# Nanobody substitutions against a virion structural protein

The target was a virion structural protein.

Target sequence: MTFSVSKYKEKAPQIEAVEFRDMADAGLLANFAKAESFNAHVPNGELTLFLTASRFITLSVSDVLIKNGEEVSVMKGEDFYKQYEPA

Starting nanobody, numbered sequentially rather than by an antibody scheme: QLQLVESGGGLVQAGGSLRLSCTASGSTYAMGWFRQGPGKEREFVASIIIRYGYTYYVDSVKGRFTISRDNAKNTLYLQMNSLKSEDTAVYYCAALESKYQTEYLHWGKGTRVTVSS

Predicted structure:
């Protein structure tokens, strides 16, 4: 029986994400986030998802909608792709 | 740093009205009111998305409270009508500076509202 000490690193957590590319995807984005409802602001290219009474997320075109377990958030696409890679 | 200053709290008889104000020192994406009653956890009351004017209320205040904003003054209001003893609380103004924030991280010191029967 050999005693040894080894170095380990913690696995990076995996997340699910989808980029907002097209207002036609509003319903799919809402379903992904499990939103209760949504409003689209077509002239501004923005979409607001209503998750709870005190929680909402506004997406602009090219933003990335992120789901980590039950937690939902948004990042600018440019920042997201600097920090994350496909699994 | 974004600063939020509440005012307008006080003592009022049940059935009465008060208007709370909150002035922000800078730009905000969304603002809201929360309250903490004696021996209770802080609870959501009302919020507004500044750009689009979307408003939300907890069910217990719908029809009695109105949230609004004067964009020129960077000031959030809560008009509280038909006050009840259960509305007694410290009321906190809160804000999101950016739509990329997922939690309210900017809070005022609060203003006390006491509703006497």
């Amino acid at each position: 029986m050999t005693f040894s000490v080894s170095k380990y690193k913690e696995k990076a957590p995996q997340i699910e994400a989808v980029e907002f590319r097209d207002m036609a995807d509003a319903g799919l984005l809402a379903n992904f986030a499990k939103a209760e409802s949504f409003n689209a602001h077509v002239p501004n290219g923005e979409l607001t998802l209503f998750l709870t009474a005190s929680r909402f997320i506004t997406l602009s075109v090219s933003d990335v909608l992120i789901k980590n377990g039950e937690e939902v958030s948004v990042m600018k696409g440019e920042d997201f792709y600097k920090q994350y890679e496909p699994a | 740093q974004l600063q939020l200053v509440e005012s307008g709290g006080g003592l009022v008889q049940a059935g009465g009205s008060l208007r709370l104000s909150c002035t922000a020192s800078g730009s905000t994406y969304a603002m809201g009111w929360f309250r903490q009653g004696p021996g209770k956890e802080r609870e959501f009351v009302a919020s507004i998305i500044i750009r689009y004017g979307y408003t939300y209320y907890v069910d217990s205040v719908k029809g009695r409270f109105t949230i609004s904003r004067d964009n020129a003054k960077n000031t959030l209001y809560l008009q509280m009508n038909s006050l009840k003893s259960e509305d007694t609380a410290v009321y906190y103004c809160a804000a999101l500076e950016s739509k990329y924030q997922t939690e309210y991280l900017h809070w005022g010191k609060g203003t006390r509202v006491t509703v006497s029967s």

All structures and binding effects were computed, not measured, and may be mistaken.

## Step 1: R51Y+K99V

R51Y+K99V ranked far worse than the starting design. Binder Arg51 and Lys99 had both formed salt bridges with target Glu46, and Lys99 had also reached target Asp63 and Ser60. The variant could not be placed reliably, perhaps because it gave up both positive charges facing these acidic residues.

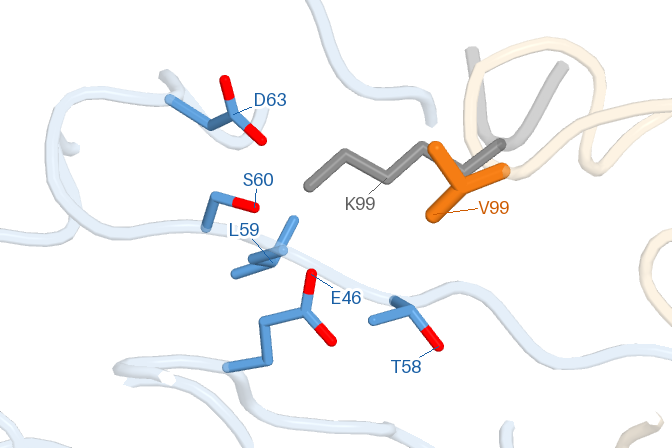
K99V near target Glu46, Ser60 and Asp63, with the old side chain gray, the new one orange and target residues blue. In every panel, a dashed line is a polar contact in that particular model; the text follows the consensus of the predictions, so the two can differ.

## Step 2: Y29W+L96K+Y100R+T102I

Y29W+L96K+Y100R+T102I improved the modelled interface and became the running best. Binder Lys96, replacing a leucine with no stable partner, lay against target Phe56 and hydrogen-bonded to the target backbone at Ser54 and Phe56. Binder Arg100 turned a hydrogen bond with target Asp63 into a salt bridge, though close to the like charge of target Lys76. Binder Ile102 settled against target Leu51, Arg55 and Ile57, whereas threonine had touched Ser73.

Binder Trp29 stayed against target Thr58 without tyrosine's hydrogen bond. The pose shifted, and binder Lys99 lost target Asp63 but gained a backbone hydrogen bond with target Thr58. No single substitution could be credited.

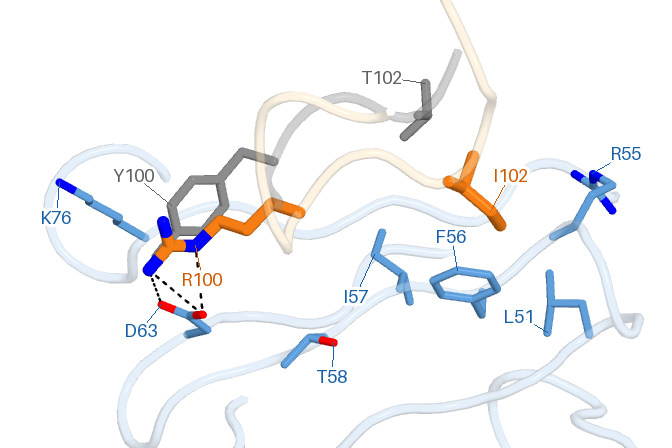
Y100R and T102I with target Leu51, Arg55, Ile57, Asp63 and Lys76.

## Step 3: Y56V+K99M

Y56V+K99M was predicted to be neutral and was not kept. Binder Val56 lost the hydrogen bond to target Asn39 but touched target Phe50 and Ala53. Binder Met99 gave up lysine's polar links to target Glu46 and Ser60, yet lay along both, as well as target Thr58 and Leu59. The added packing may have offset those losses.

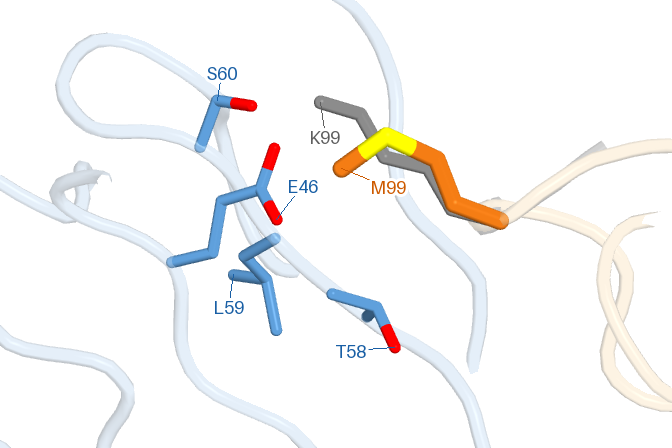
K99M beside target Glu46, Thr58, Leu59 and Ser60.

## Step 4: R51K+Y104F

R51K+Y104F ranked better and was carried forward. Binder Lys51 preserved the salt bridge with target Glu46, and binder Phe104 rested on target Ser54 and Phe56 as tyrosine had. The hydroxyl appeared dispensable, but the unchanged contacts did not explain the gain.

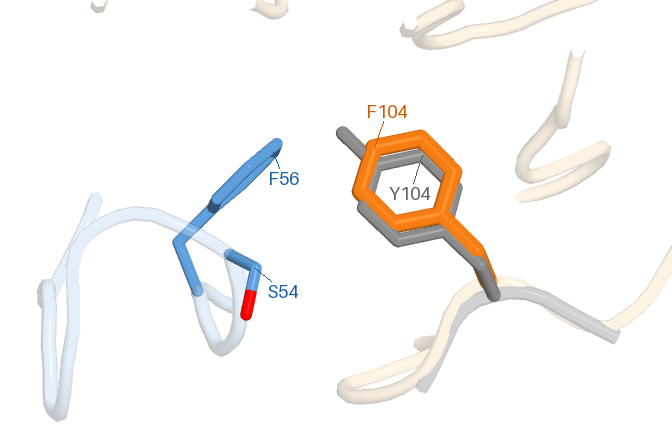
Y104F beside target Ser54 and Phe56.

## Step 5: Y56H+K99V

With Y56H+K99V, predicted binding was greatly reduced. Binder His56 still touched target Phe50 but lost the hydrogen bond to target Asn39. Binder Val99 retained only its backbone bond with target Thr58. Unlike methionine, valine seemed too short to replace lysine's polar links with packing, although position 56 may have shared the cost.

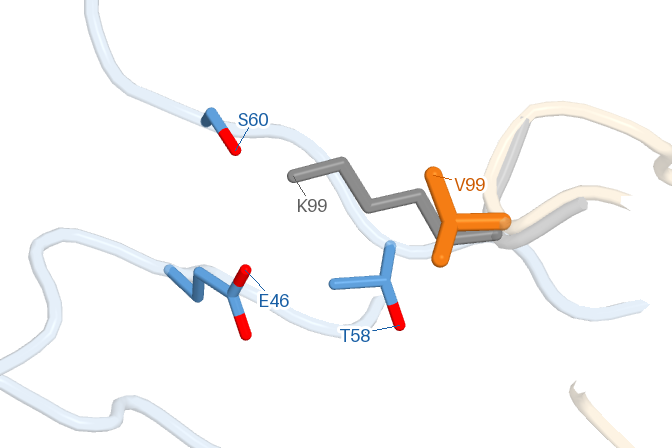
K99V with target Glu46, Thr58 and Ser60.

## Step 6: A30Y+Y54A+K96G+F104H

A30Y+Y54A+K96G+F104H was predicted to be strongly deleterious, and no trustworthy complex emerged. Binder Ala30, Lys96 and Phe104 had all touched target Phe56, while binder Tyr54 had met target Asn39 and His41. Adding bulk at one point around Phe56 and removing it at another may have spoiled the fit.

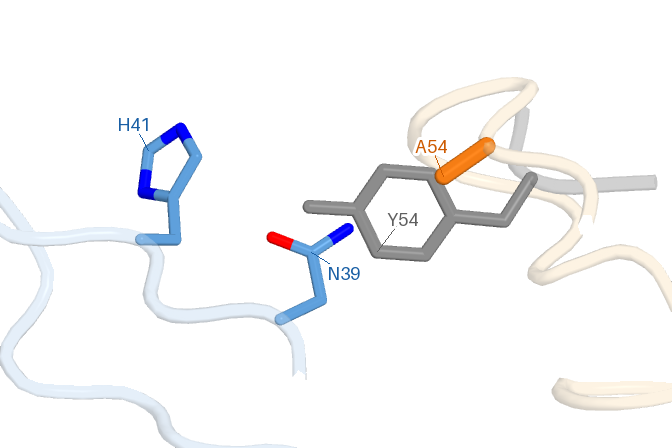
Y54A near target Asn39 and His41.

## Step 7: Y54I+S98D+Q101G+E103D

Predicted binding improved with Y54I+S98D+Q101G+E103D, which became the running best. Binder Ile54 kept contact with target Asn39 but not His41, and binder Asp103 held the salt bridge to target Arg55 with a shorter side chain. Binder Asp98 had no stable partner, and Gly101 only grazed the target. Elsewhere, binder Arg100 gained packing against target Asp63, while binder Lys96 lost its bond to target Ser54. These mixed changes offered no clear cause.

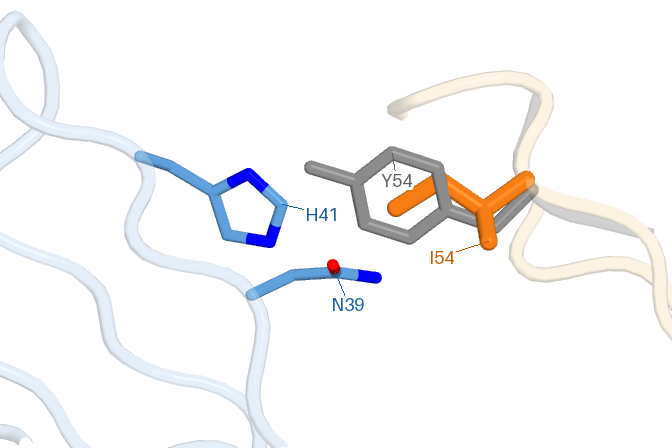
Y54I near target Asn39 and His41.

## Step 8: Y56L+K96F+G101M+F104Q

Y56L+K96F+G101M+F104Q ranked far below the running best, and its binding mode was unresolved. The side chains of binder Leu56 and Phe96 could not donate the earlier hydrogen bonds to target Asn39 and the Phe56 backbone, and binder Gln104 lacked the ring that had met target Phe56. Any of these losses could have contributed.

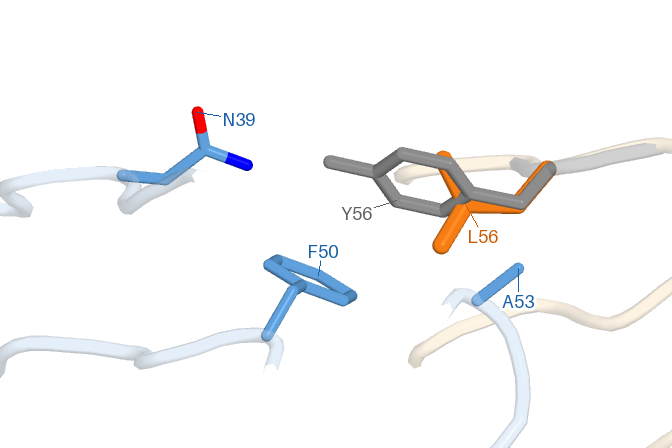
Y56L overlaid on the earlier pose, with target Asn39, Phe50 and Ala53.

## Step 9: W29H+K51D+I54E+K99R

The modelled interface deteriorated sharply with W29H+K51D+I54E+K99R. Binder Arg99 reproduced lysine's contacts, and binder His29 and Glu54 added hydrogen bonds to target Thr58 and Asn39, respectively. Binder Asp51, however, lost the salt bridge with target Glu46. Reversing the charge near that carboxylate was a plausible cause, though it was not tested alone.

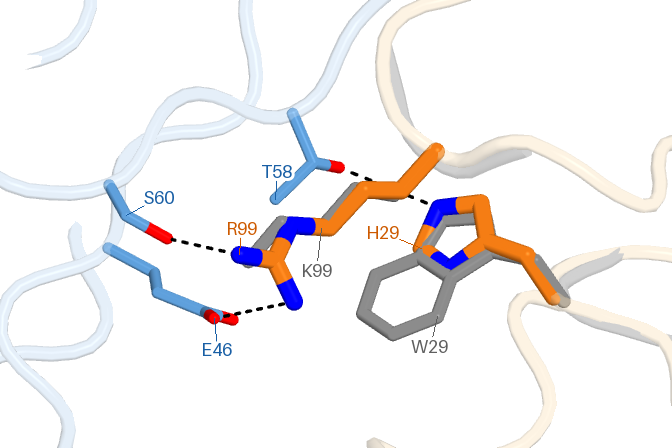
K99R and W29H with target Glu46, Thr58 and Ser60.

## Step 10: G53D+T55I

G53D+T55I left predicted binding essentially unchanged, and the running best stood. Neither binder position engaged the target consistently before or after, which probably explained the tolerance.

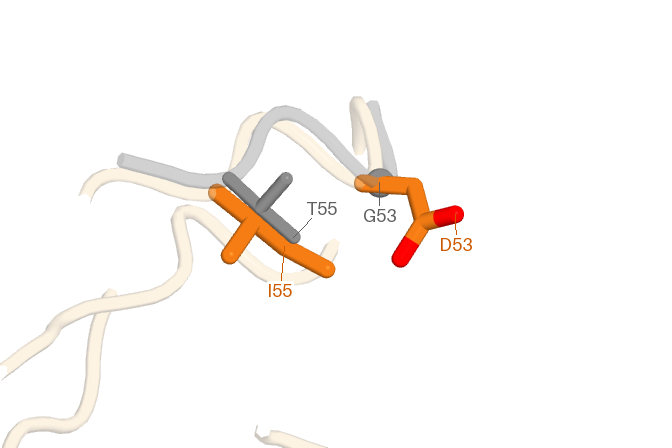
G53D and T55I, with no target residue near enough to draw.

## Step 11: W29Y+I54L+E97P+G101E

W29Y+I54L+E97P+G101E was predicted to be harmless, but brought no gain and was set aside. Binder Tyr29 regained its hydrogen bond to target Thr58, while binder Leu54 only brushed target Asn39 and His41. Binder positions 97 and 101 still made little or no contact. Binder Ile102 gained target Val72, and binder Tyr52 lost its bond to target Asn44, so small gains and losses may have cancelled.

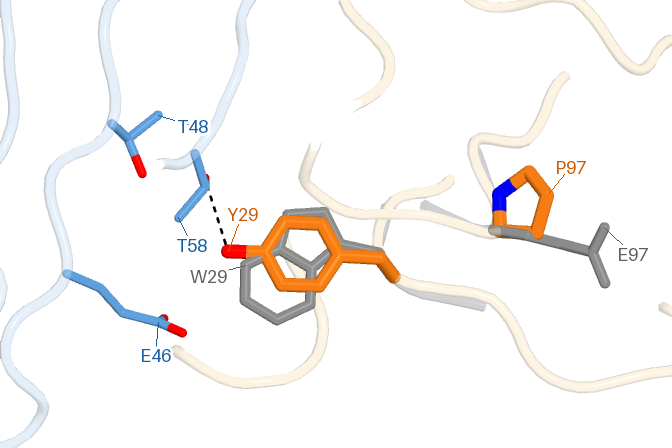
W29Y and E97P with target Glu46, Thr48 and Thr58.

## Step 12: W29H+I54L+K96R+D103N

W29H+I54L+K96R+D103N ranked worse. Binder Arg96 kept lysine's contacts and binder Leu54 reached target Phe50, but neutral Asn103 on the binder lost the salt bridge to target Arg55. Binder His29 traded packing against target Thr58 for a hydrogen bond. The missing charge pair may have mattered, as may the lost contacts of binder Tyr52 with target Asn44 and binder Ile102 with target Ile57.

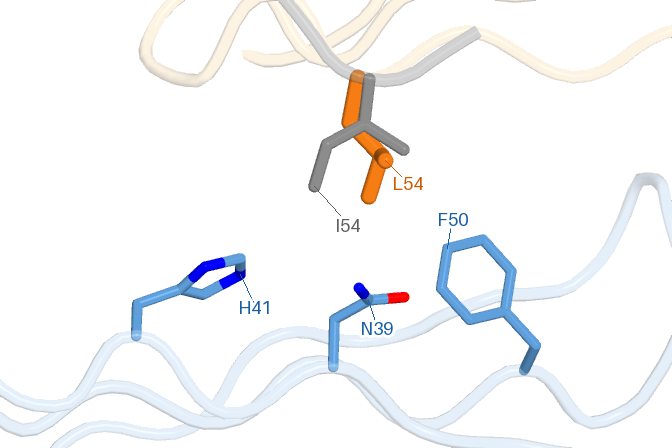
I54L with target Asn39, His41 and Phe50.

## Step 13: T55I+L105D

T55I+L105D ranked about level with the running best and was not adopted. Neither the old nor the new side chains had a lasting target partner. Binder Trp29 picked up a hydrogen bond to target Thr58 without evident benefit.

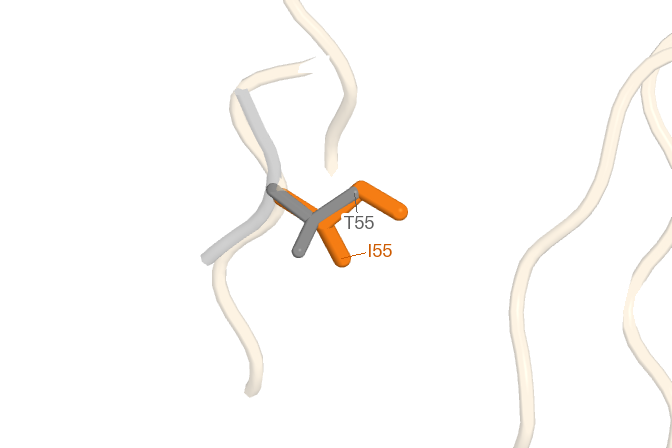
T55I, with no target residue within drawing range.

## Step 14: W29K+Y52T+D103Q+F104S

W29K+Y52T+D103Q+F104S was predicted to be very harmful, leaving the binder's placement uncertain. Binder Tyr52 had leaned on target His41 and hydrogen-bonded to target Asn44 and Glu46, a span threonine was unlikely to cover. The variant also removed the rings against target Thr58 and Phe56 and the charge facing target Arg55, so the cause could not be narrowed down.

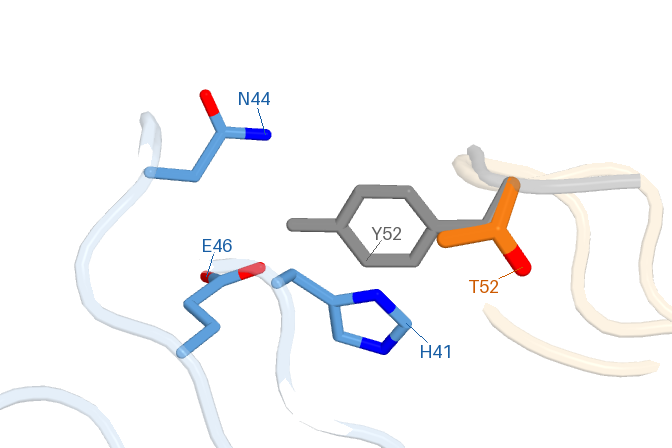
Y52T overlaid on the earlier pose, with target His41, Asn44 and Glu46.

## Step 15: I49V+D103R

I49V+D103R reduced predicted binding. The smaller binder Val49 touched target Phe56 but no longer Phe50, which also lost contact with binder Tyr56. Binder Arg103 placed a positive charge beside target Arg55, where a salt bridge had been. Looser packing and repulsion were both plausible causes.

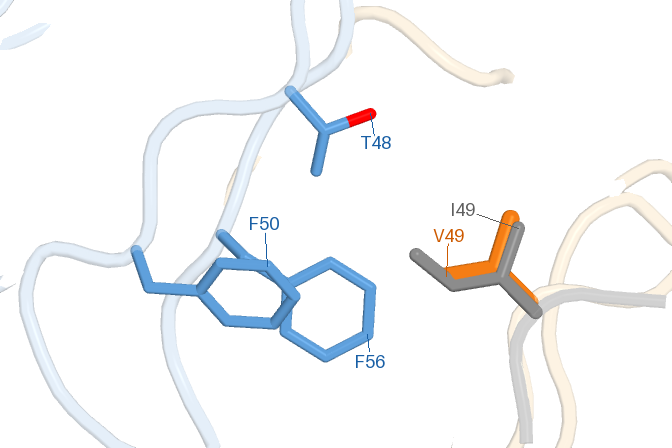
I49V with target Thr48, Phe50 and Phe56.

## Step 16: I49Y+Y56I

I49Y+Y56I ranked far worse. Binder Tyr49 met target Thr48 and Thr58 instead of Phe50 and Phe56. Binder Ile56 lost the hydrogen bond to target Asn39 and touched target Phe50 and Ala53. Valine had done the same in the neutral step 3, so suspicion fell mainly on the lost hydrophobic packing at position 49.

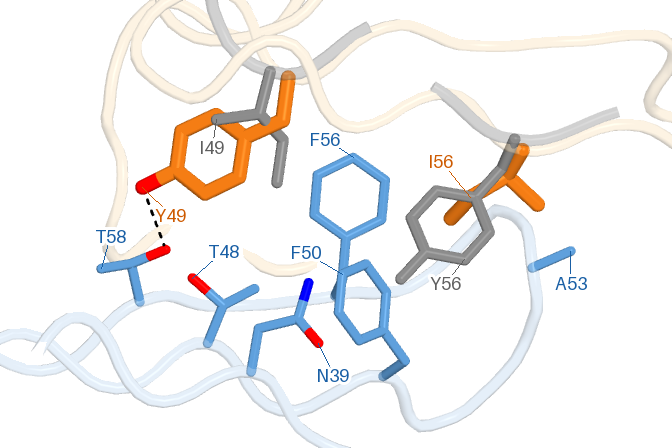
I49Y and Y56I with target Asn39, Thr48, Phe50, Ala53, Phe56 and Thr58.

## Step 17: I49L+K96I+D103W+F104Y

Predicted binding fell steeply with I49L+K96I+D103W+F104Y, and no dependable pose was found. Binder Ile96 could not supply lysine's hydrogen bond to the target Phe56 backbone, nor could binder Trp103 form a salt bridge with target Arg55. Binder Tyr104 had been accommodated earlier, making it a less likely main cause, while the effect of Leu49 remained unknown.

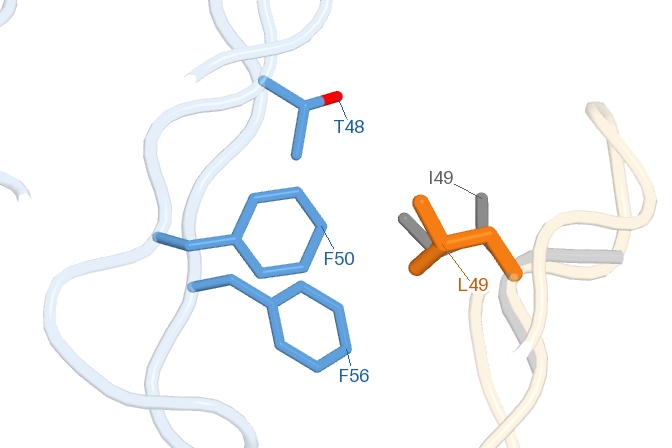
I49L overlaid on the earlier pose, with target Thr48, Phe50 and Phe56.

## Step 18: K96L+R100K+D103E+F104V

K96L+R100K+D103E+F104V was predicted to be highly deleterious, and the complex was too uncertain to read. Binder positions 100 and 103 kept their charges, and Leu96 and Glu103 had both occurred in the starting design. Losing binder Lys96 and the Phe104 ring together, both beside target Phe56, may have been decisive.

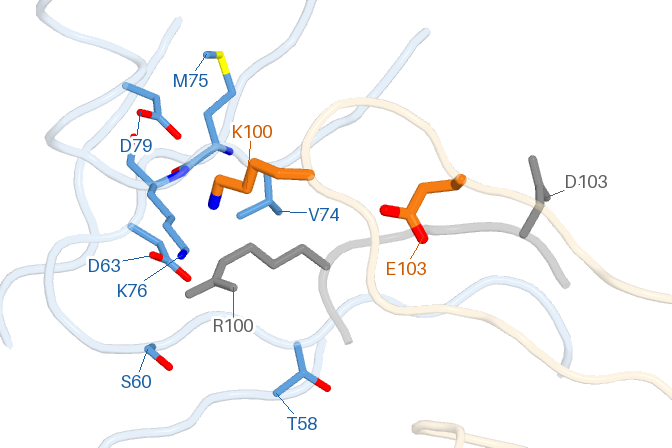
R100K and D103E overlaid on the earlier pose, with target Asp63, Val74 and Lys76.

## The overall best design

The design from step 7 was the overall best and ranked far better than the start, with a confidently predicted interface. It combined the substitutions of steps 2, 4 and 7: Y29W+R51K+Y54I+L96K+S98D+Y100R+Q101G+T102I+E103D+Y104F.

Final sequence: QLQLVESGGGLVQAGGSLRLSCTASGSTWAMGWFRQGPGKEREFVASIIIKYGITYYVDSVKGRFTISRDNAKNTLYLQMNSLKSEDTAVYYCAAKEDKRGIDFLHWGKGTRVTVSS

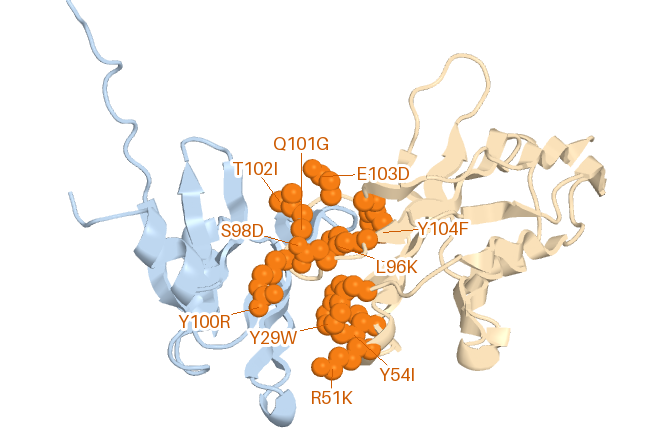
The final complex, with the target pale blue, the binder pale orange and side chains that differ from the start as orange spheres.

## What the predictions favored

The predictions favored close packing around target Phe50, Phe56 and Ile57. The binder supplied Ala30, Ile49, Tyr56, Ile102 and an aromatic ring at 104. Binder Lys96 hydrogen-bonded to the target backbone at Phe56, and the binder backbone at 99 and 102 paired with the same strand.

Around this center, they favored complementary charges: binder Lys51 and Lys99 for target Glu46, binder Arg100 for target Asp63, and an acidic residue at binder 103 for target Arg55. Methionine at 99 was tolerated in one pairing. Binder Tyr52 linked target His41, Asn44 and Glu46, and either tryptophan or tyrosine at binder 29 covered target Thr58. Binder positions 53, 55, 97 and 105 accepted the changes tried.

The predictions disfavored variants with valine at binder 99, lost or reversed charge at 51 or 103, a replacement for Ile49, an uncharged residue at 96, or a smaller or more polar residue than phenylalanine or tyrosine at 104. Because every step combined substitutions, these preferences remained inferences.